Designing a nanobody against the glycine cleavage system H protein

A lysine on a loop of the bacterial glycine cleavage system H protein normally carries its lipoyl cofactor. Here that lysine borders the site for a nanobody, alongside glutamates and nonpolar side chains. Every structure and binding change below is computed, not measured.

The target sequence is: MPSPDDRRYLESHEWHKPEGDLITIGLSQFAVDELADVTYVEFTQAEGAIKAGESFGEIESVKATSDLYCGVDGTIVETNQQVIDNPALVNEDPFGSGWLIRVKPDAADAVEKLMAAEDYDKQAEG

The starting nanobody is: QVQLVESGGGLVQVGGSLRLSCVVSGSVFGLTPVGWYRQAPGKRREMVADIGVLDKINYAGSVKGRFTISRDNAKKTSYLQMNNVKPEDTGVYYCRLWTLFDYWGQGTQVTVSS

Modelled complex:
């Protein structure tokens, strides 16, 4: 059950994976399991500036509605239309096809200050 | 079961100080965002202070410079230090934790007297 170590994590459970010049952001398996069946995903904007700590959208499940937070300064360049059309994808593949947004970071090393997978796993387990 | 329990409320003189505590018990999935809200009689509940994602701190304009929010993760506790209190600070103070699920405490009364 270790979270992937090729990405960094926020305390609010969003993973941030460098992929080329972009950072892909999604939710960890732990958060998705706690939310249960995801029914709706909404993004505040399809593209545009975003600051670290700012919400980029919200996710709704059978249990709750939760805000989605970005851990880096940059520009949102893509939102995942597939999870808007089929929110269950977040449950099925949270670290892969269930990704949420892609951001062009202001700084190349933006994710390095976020939590590594080992530290995130310790916090998520309580 | 997650519970948020506020303490430290009571009667305080105008210009005085009071420290509120909010202890989180149970299994939680993060300790931010966390914050303090208040409700005066006949008024809507309003944000006082919060610690957001990446430890970004926000204050309501009416309390900035007088109140300080902090947290101690080892104790699963957040604090609101209230200095130089004014009559308009009177109300029930609630803590809120909303990392993944939205939790509220039951509140603690603060009454500022002249």
């Amino acid at each position: 059950m270790p979270s992937p170590d090729d990405r960094r994590y926020l305390e609010s459970h969003e993973w941030h994976k460098p992929e080329g010049d972009l950072i892909t952001i999604g939710l960890s398996q732990f958060a998705v399991d706690e939310l249960a069946d995801v029914t709706y995903v909404e993004f505040t904007q399809a593209e545009g500036a975003i600051k670290a700590g700012e919400s980029f959208g919200e996710i709704e499940s059978v249990k709750a509605t939760s805000d989605l937070y970005c851990g880096v300064d940059g520009t949102i360049v893509e939102t995942n239309q597939q999870v808007i059309d089929n929110p269950a994808l977040v449950n099925e593949d949270p670290f892969g096809s269930g990704w949420l947004i892609r951001v062009k970071p202001d700084a190349a090393d933006a994710v390095e200050k976020l939590m590594a997978a080992e530290d995130y796993d310790k916090q998520a387990e309580g | 079961q997650v519970q948020l329990v506020e303490s430290g409320g009571g009667l305080v003189q105008v210009g005085g100080s009071l420290r509120l505590s909010c202890v989180v018990s149970g299994s939680v999935f993060g300790l931010t965002p966390v914050g303090w809200y208040r409700q005066a009689p006949g008024k809507r509940r309003e944000m006082v202070a919060d610690i957001g994602v990446l430890d970004k701190i926000n204050y309501a304009g009416s309390v900035k410079g007088r109140f300080t929010i902090s947290r101690d993760n080892a104790k699963k506790t957040s604090y609101l230090q209230m200095n130089n209190v004014k009559p308009e600070d009177t109300g029930v103070y609630y803590c809120r934790l909303w990392t993944l699920f939205d939790y509220w405490g039951q509140g603690t009364q603060v009454t500022v007297s002249s």

Residues are numbered sequentially along each chain, not by an antibody scheme. Each round edits the baseline, the best nanobody so far.

Would ordering L31Y, P33D and V53N give a better binder? No, a far worse one is predicted, with no reliable pose. In the baseline, P33 in CDR1 and V53 in CDR2 both rest against the target's Y69. Polar replacements may suit that ring poorly.

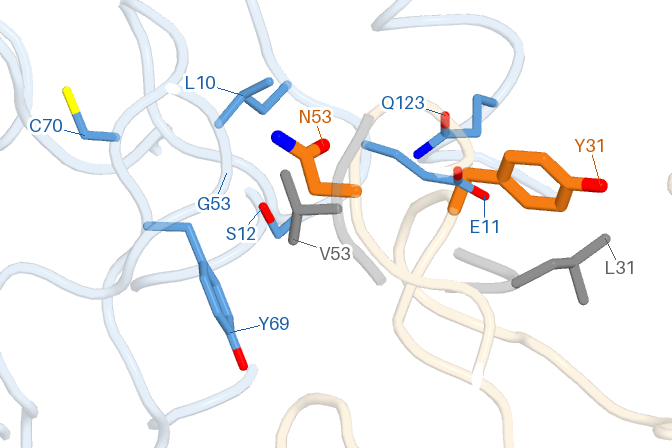
V53N and L31Y, overlaid on the baseline pose near target L10, E11 and Y69, with old side chains gray, new ones orange and target residues blue. These views use one predicted model apiece and draw its polar contacts as dashes; the text counts only contacts that most of the models share.

What is the binding outcome of T32D, W98F and F101R? A large predicted reduction, and the placement becomes uncertain. T32 hydrogen-bonds to the target's E11, which could repel an aspartate. In CDR3, W98 only grazes target Y69, while F101 lies against target E34, K63 and A64.

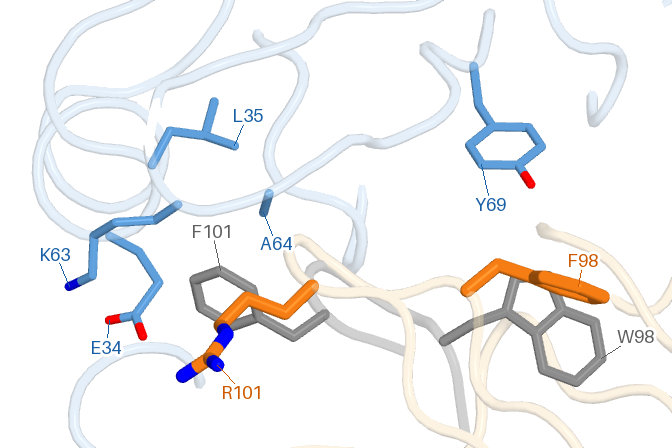
F101R and W98F near target E34, K63, A64 and Y69.

In what direction, if any, would F29H, G30Y and L31D move binding? Sharply downward, in the prediction. Residue 29 trades its backbone hydrogen bond to target H13 for one to Q123, and Y30 finds no lasting partner. The binder's D31 and D55 sit near target E11, probably repelling it, and framework R71 loses its salt bridge to that glutamate.

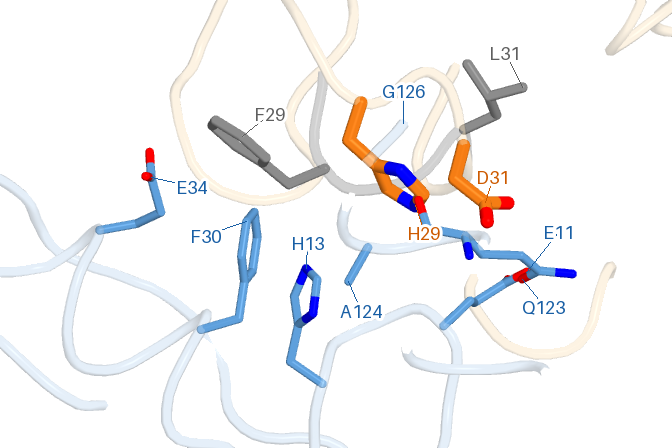
F29H and L31D near target E11, H13, E34 and Q123.

Would F29K, L31N and V53N make a better binder? No, a much worse one is expected, without a dependable pose. Three greasy side chains turn polar, plausibly costing F29's packing on target E34 and V53's on target L10, G53 and Y69.

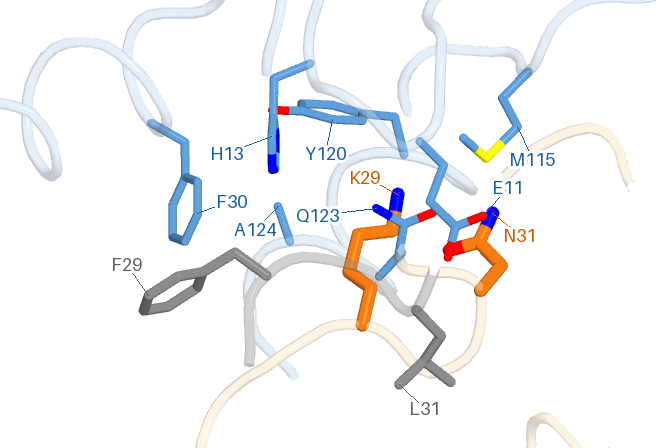
F29K and L31N, overlaid on the baseline pose near target E11, H13 and F30.

What comes of G30K, V53Y and L54Y? A steep reduction in predicted binding, with no settled pose. V53 and L54 share the target's L10, and L54 also reaches target A52 and G71. Two tyrosines may be too bulky there.

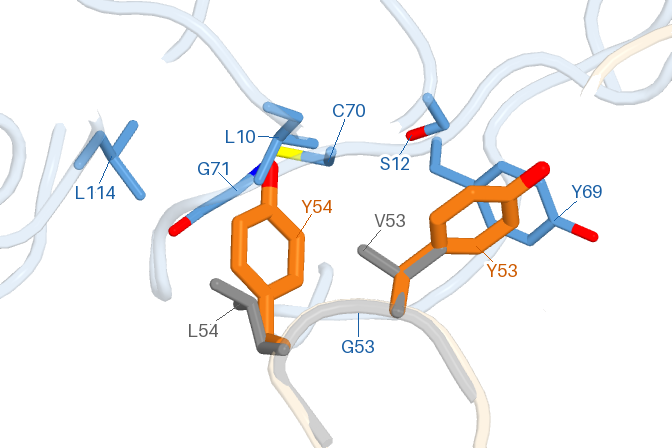
L54Y and V53Y, overlaid on the baseline pose near target L10, Y69 and G71.

Which way would F29W, P33S and F101S move binding? Far downward, by prediction, leaving the pose unresolved. The serines offer less nonpolar surface where P33 meets target Y69 and F101 meets target K63 and A64, though the larger tryptophan could also contribute.

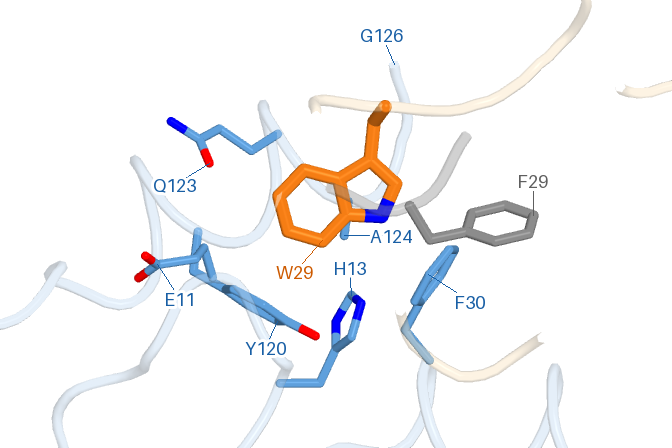
F29W near target H13, F30 and Q123.

Would ordering L31R, T32K and F101V give a better binder? No, the model predicts a far worse one. K32 forms a salt bridge with target E34, but R71 loses its own with E11, and P33 leaves target Y69. The shorter V101 keeps only target E34. Adding positive charge near glutamates is apparently not enough.

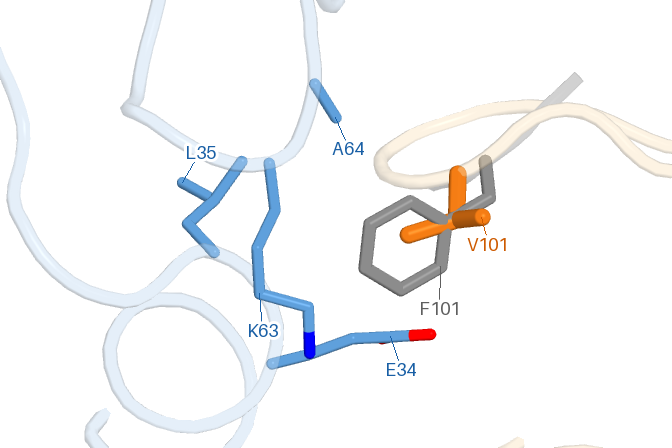
F101V near target E34, K63 and A64.

What is the binding outcome of V28P, F29Y and T32V? A predicted improvement, and this becomes the baseline. Y29 keeps the backbone bond to target H13, adds a hydrogen bond to E34 and packs against the target's F30. V32 swaps threonine's hydrogen bond to target E11 for packing, while P28 makes no lasting contact. Tyrosine's hydroxyl may help, but no edit is tested alone.

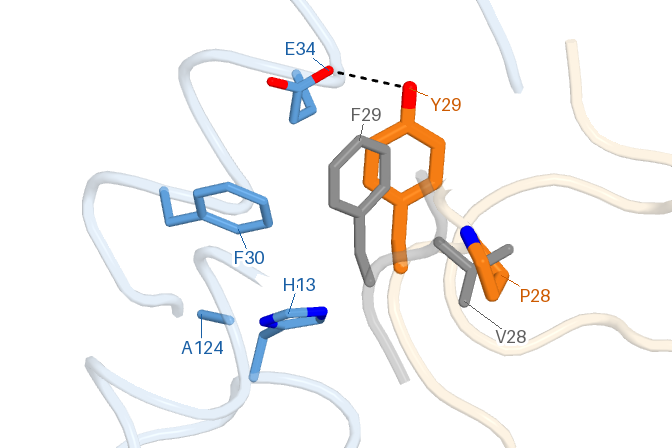
F29Y and V28P near target H13, F30 and E34.

In what direction would L54T, L100F and F101S move binding? Steeply downward, the model says, and it cannot place the nanobody reliably. L100 sits against the target's helix at A31, E34 and L35. Enlarging it while making two other contact residues small and polar may spoil the fit of both CDR2 and CDR3.

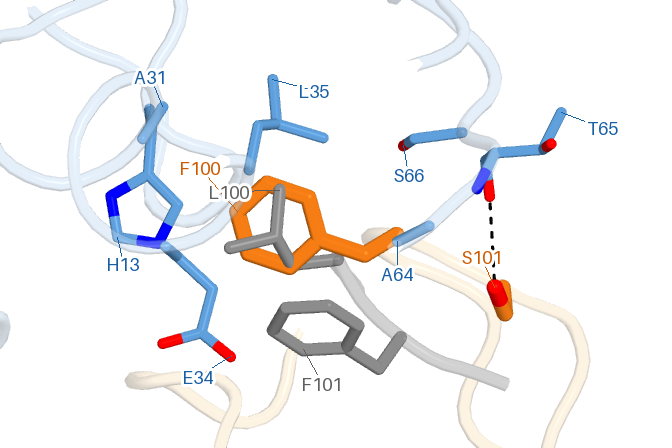
L100F and F101S near target A31, E34, L35 and A64.

Would G30L, V53A and K56Y yield a better binder? No, a much worse one is predicted, with an uncertain pose. G30 and K56 only brush the target, whereas alanine shortens V53's reach toward target L10 and Y69. Losing glycine's flexibility could matter too.

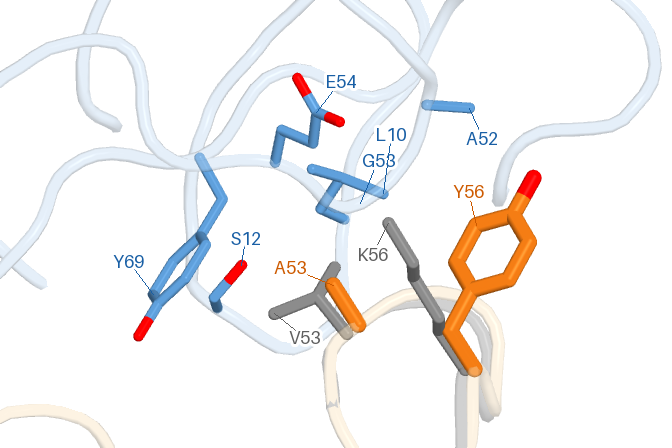
V53A and K56Y, overlaid on the baseline pose near target L10, A52 and Y69.

What do Y29S, L31F and F101M do to binding? They bring a predicted improvement and are carried forward. S29 gives up the ring's packing but retains both hydrogen bonds, to target H13 and E34. F31 loses a backbone bond to target E11 and only skims it. M101 keeps phenylalanine's partners and adds target L35, so its flexible chain may fit better, though the three edits share the result.

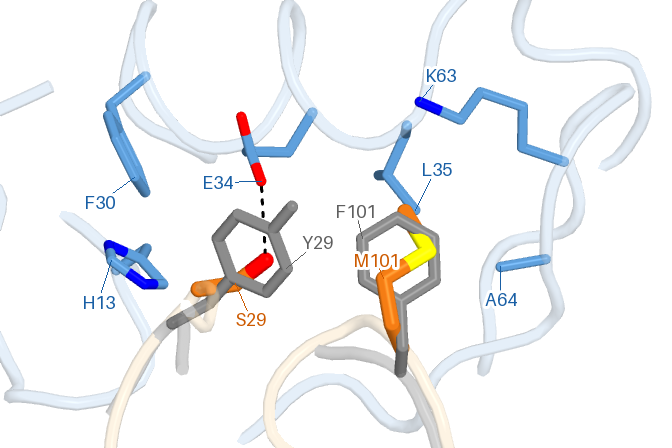
F101M and Y29S near target H13, E34, L35 and K63.

Which way would F31L, P33F and V53I move binding? Sharply downward, in the prediction. F33 and I53 still touch target Y69, but the nanobody shifts, perhaps to accommodate their bulk. S29 loses both hydrogen bonds, L54 leaves target G71, and the binder's D55 approaches the like-charged target E11.

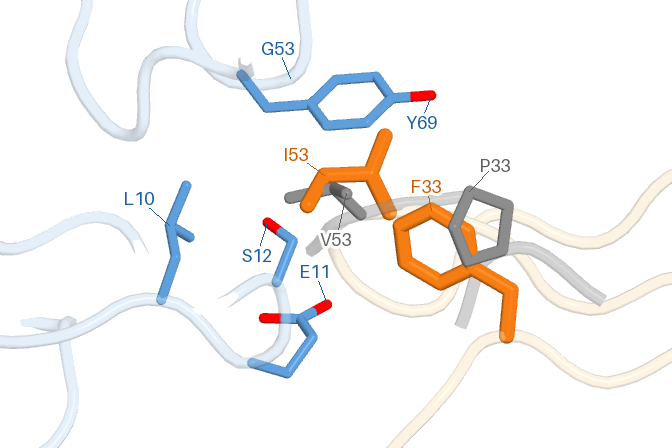
V53I and P33F near target L10, E11 and Y69.

Would ordering P28V, S29F and M101R give a better binder? No, a far worse one is expected. The first two edits restore starting residues, giving up the hydrogen bond to target E34. R101 forms a salt bridge with E34 but lies near the target's positive K63 and loses methionine's packing, probably a poor exchange.

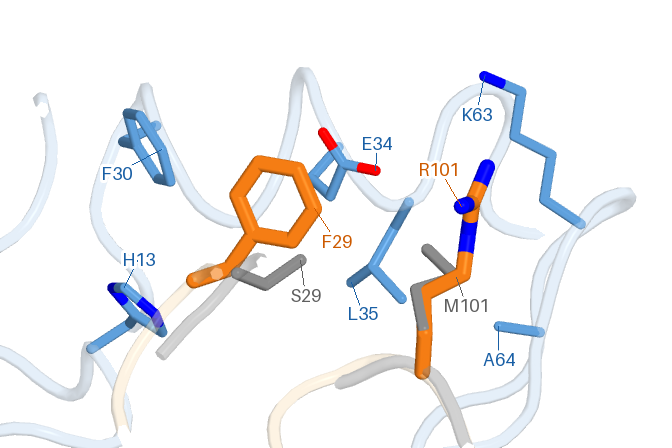
M101R and S29F near target F30, E34, L35 and K63.

What is the binding outcome of S29R, F31I and P33L? A large predicted reduction. R29 gains a salt bridge to target E34 but loses the backbone bond to H13. Neither I31 nor L33 holds a contact, and R71 parts from target E11. The new charge pair seems not to repay those losses.

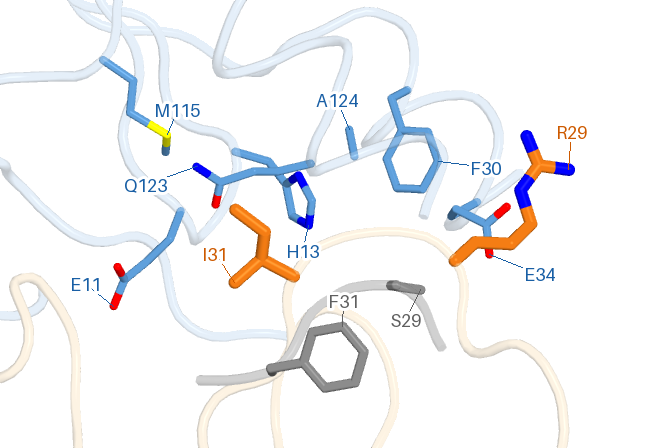
S29R and F31I near target E11, H13, F30 and E34.

In what direction would F31Y, V53I and L54M move binding? Far downward, by prediction, with no trustworthy pose. These are conservative edits, and the contacts do not explain the drop. The CDR2 fit around target L10 may depend on exact shape.

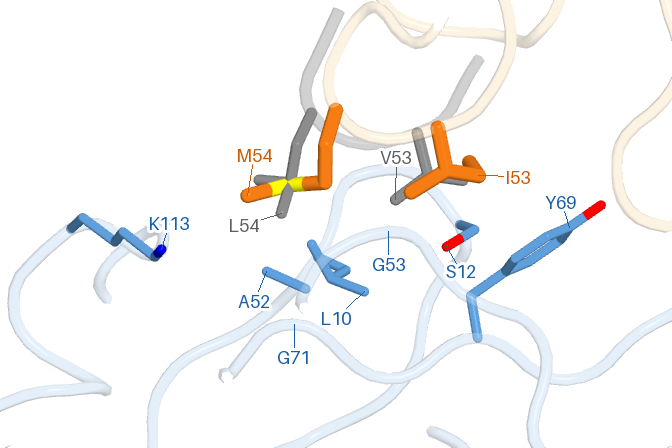
L54M and V53I, overlaid on the baseline pose near target L10, A52 and Y69.

Would S29M, L54V and L100F make a better binder? No, the prediction is much worse. M29 packs on target E34 instead of hydrogen-bonding to it, and V54 retains only target A52. F100 reaches target L27 and S66 but leaves H13 and E34, while M101 loses target L35. The ring may be displacing its neighbor.

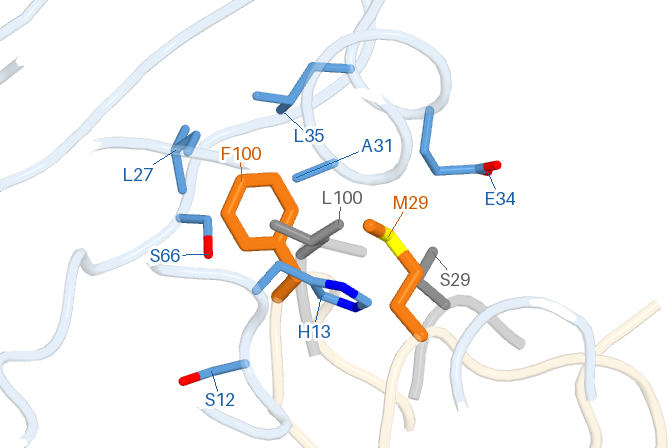
L100F and S29M near target H13, L27, A31 and L35.

What follows from F31L, P33F and M101R? A steep reduction in predicted binding. F33 stays on target Y69 and R101 pairs with target E34, but the pose moves, breaking both S29 hydrogen bonds and the R71 salt bridge. The earlier round containing F31L and P33F also shifted, which casts suspicion on that pair.

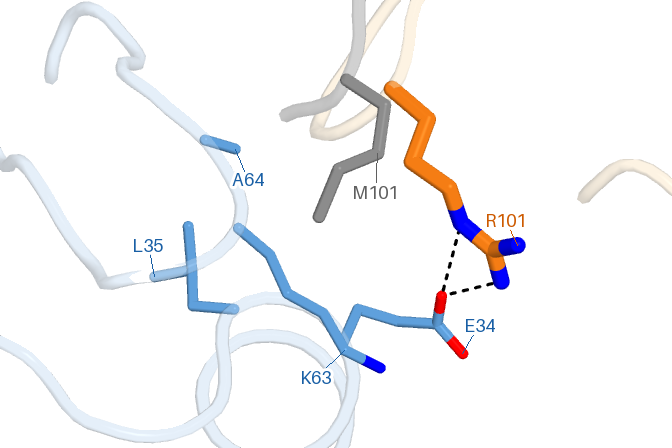
M101R near target E34, L35, K63 and A64.

Which way would V32N, V53M and W98Y move binding? Sharply downward, the model predicts, without a clear pose. Asparagine makes the contact with target E11 polar, and methionine replaces the compact branch against target L10 and Y69. Either could unsettle the interface, as could shrinking W98.

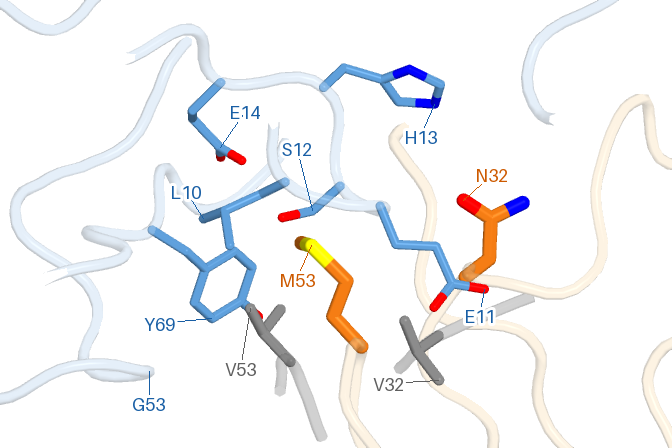
V53M and V32N, overlaid on the baseline pose near target L10, E11 and Y69.

The best design combines V28P, F29S, L31F, T32V and F101M. It is predicted to bind far better than the start, with a confidently modelled interface.

Its sequence is: QVQLVESGGGLVQVGGSLRLSCVVSGSPSGFVPVGWYRQAPGKRREMVADIGVLDKINYAGSVKGRFTISRDNAKKTSYLQMNNVKPEDTGVYYCRLWTLMDYWGQGTQVTVSS

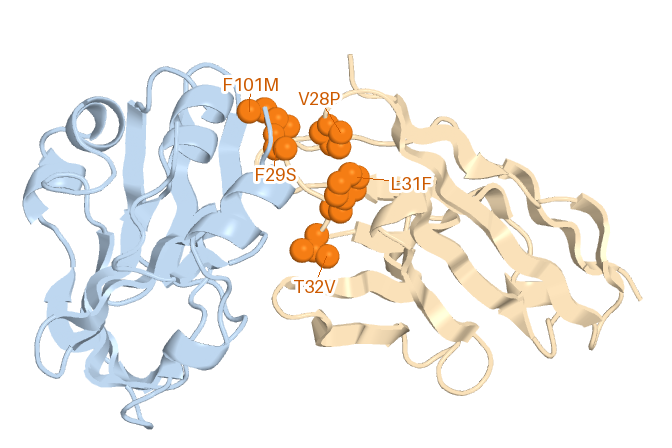
The final complex, with the target pale blue, the binder pale orange and side chains that differ from the start as orange spheres.

Because the edits come in threes, what this target wants remains an inference. The predictions favor compact nonpolar residues, P33, V53 and L54, over the target's L10, Y69 and nearby loops. Every round that alters one of them does much worse. In CDR3 they favor L100 against the target's helix and a flexible, nonpolar M101 spanning target E34, L35, K63 and A64.

Among polar contacts, the predictions favor a hydroxyl at binder position 29 for target E34, with the backbone bonded to H13. Target E11 is best met by the binder's R71, with V32 packed alongside. They disfavor acidic residues near E11, extra bulk at binder positions 33, 53 and 100, and new salt bridges to E34 that come at the cost of existing packing or hydrogen bonds.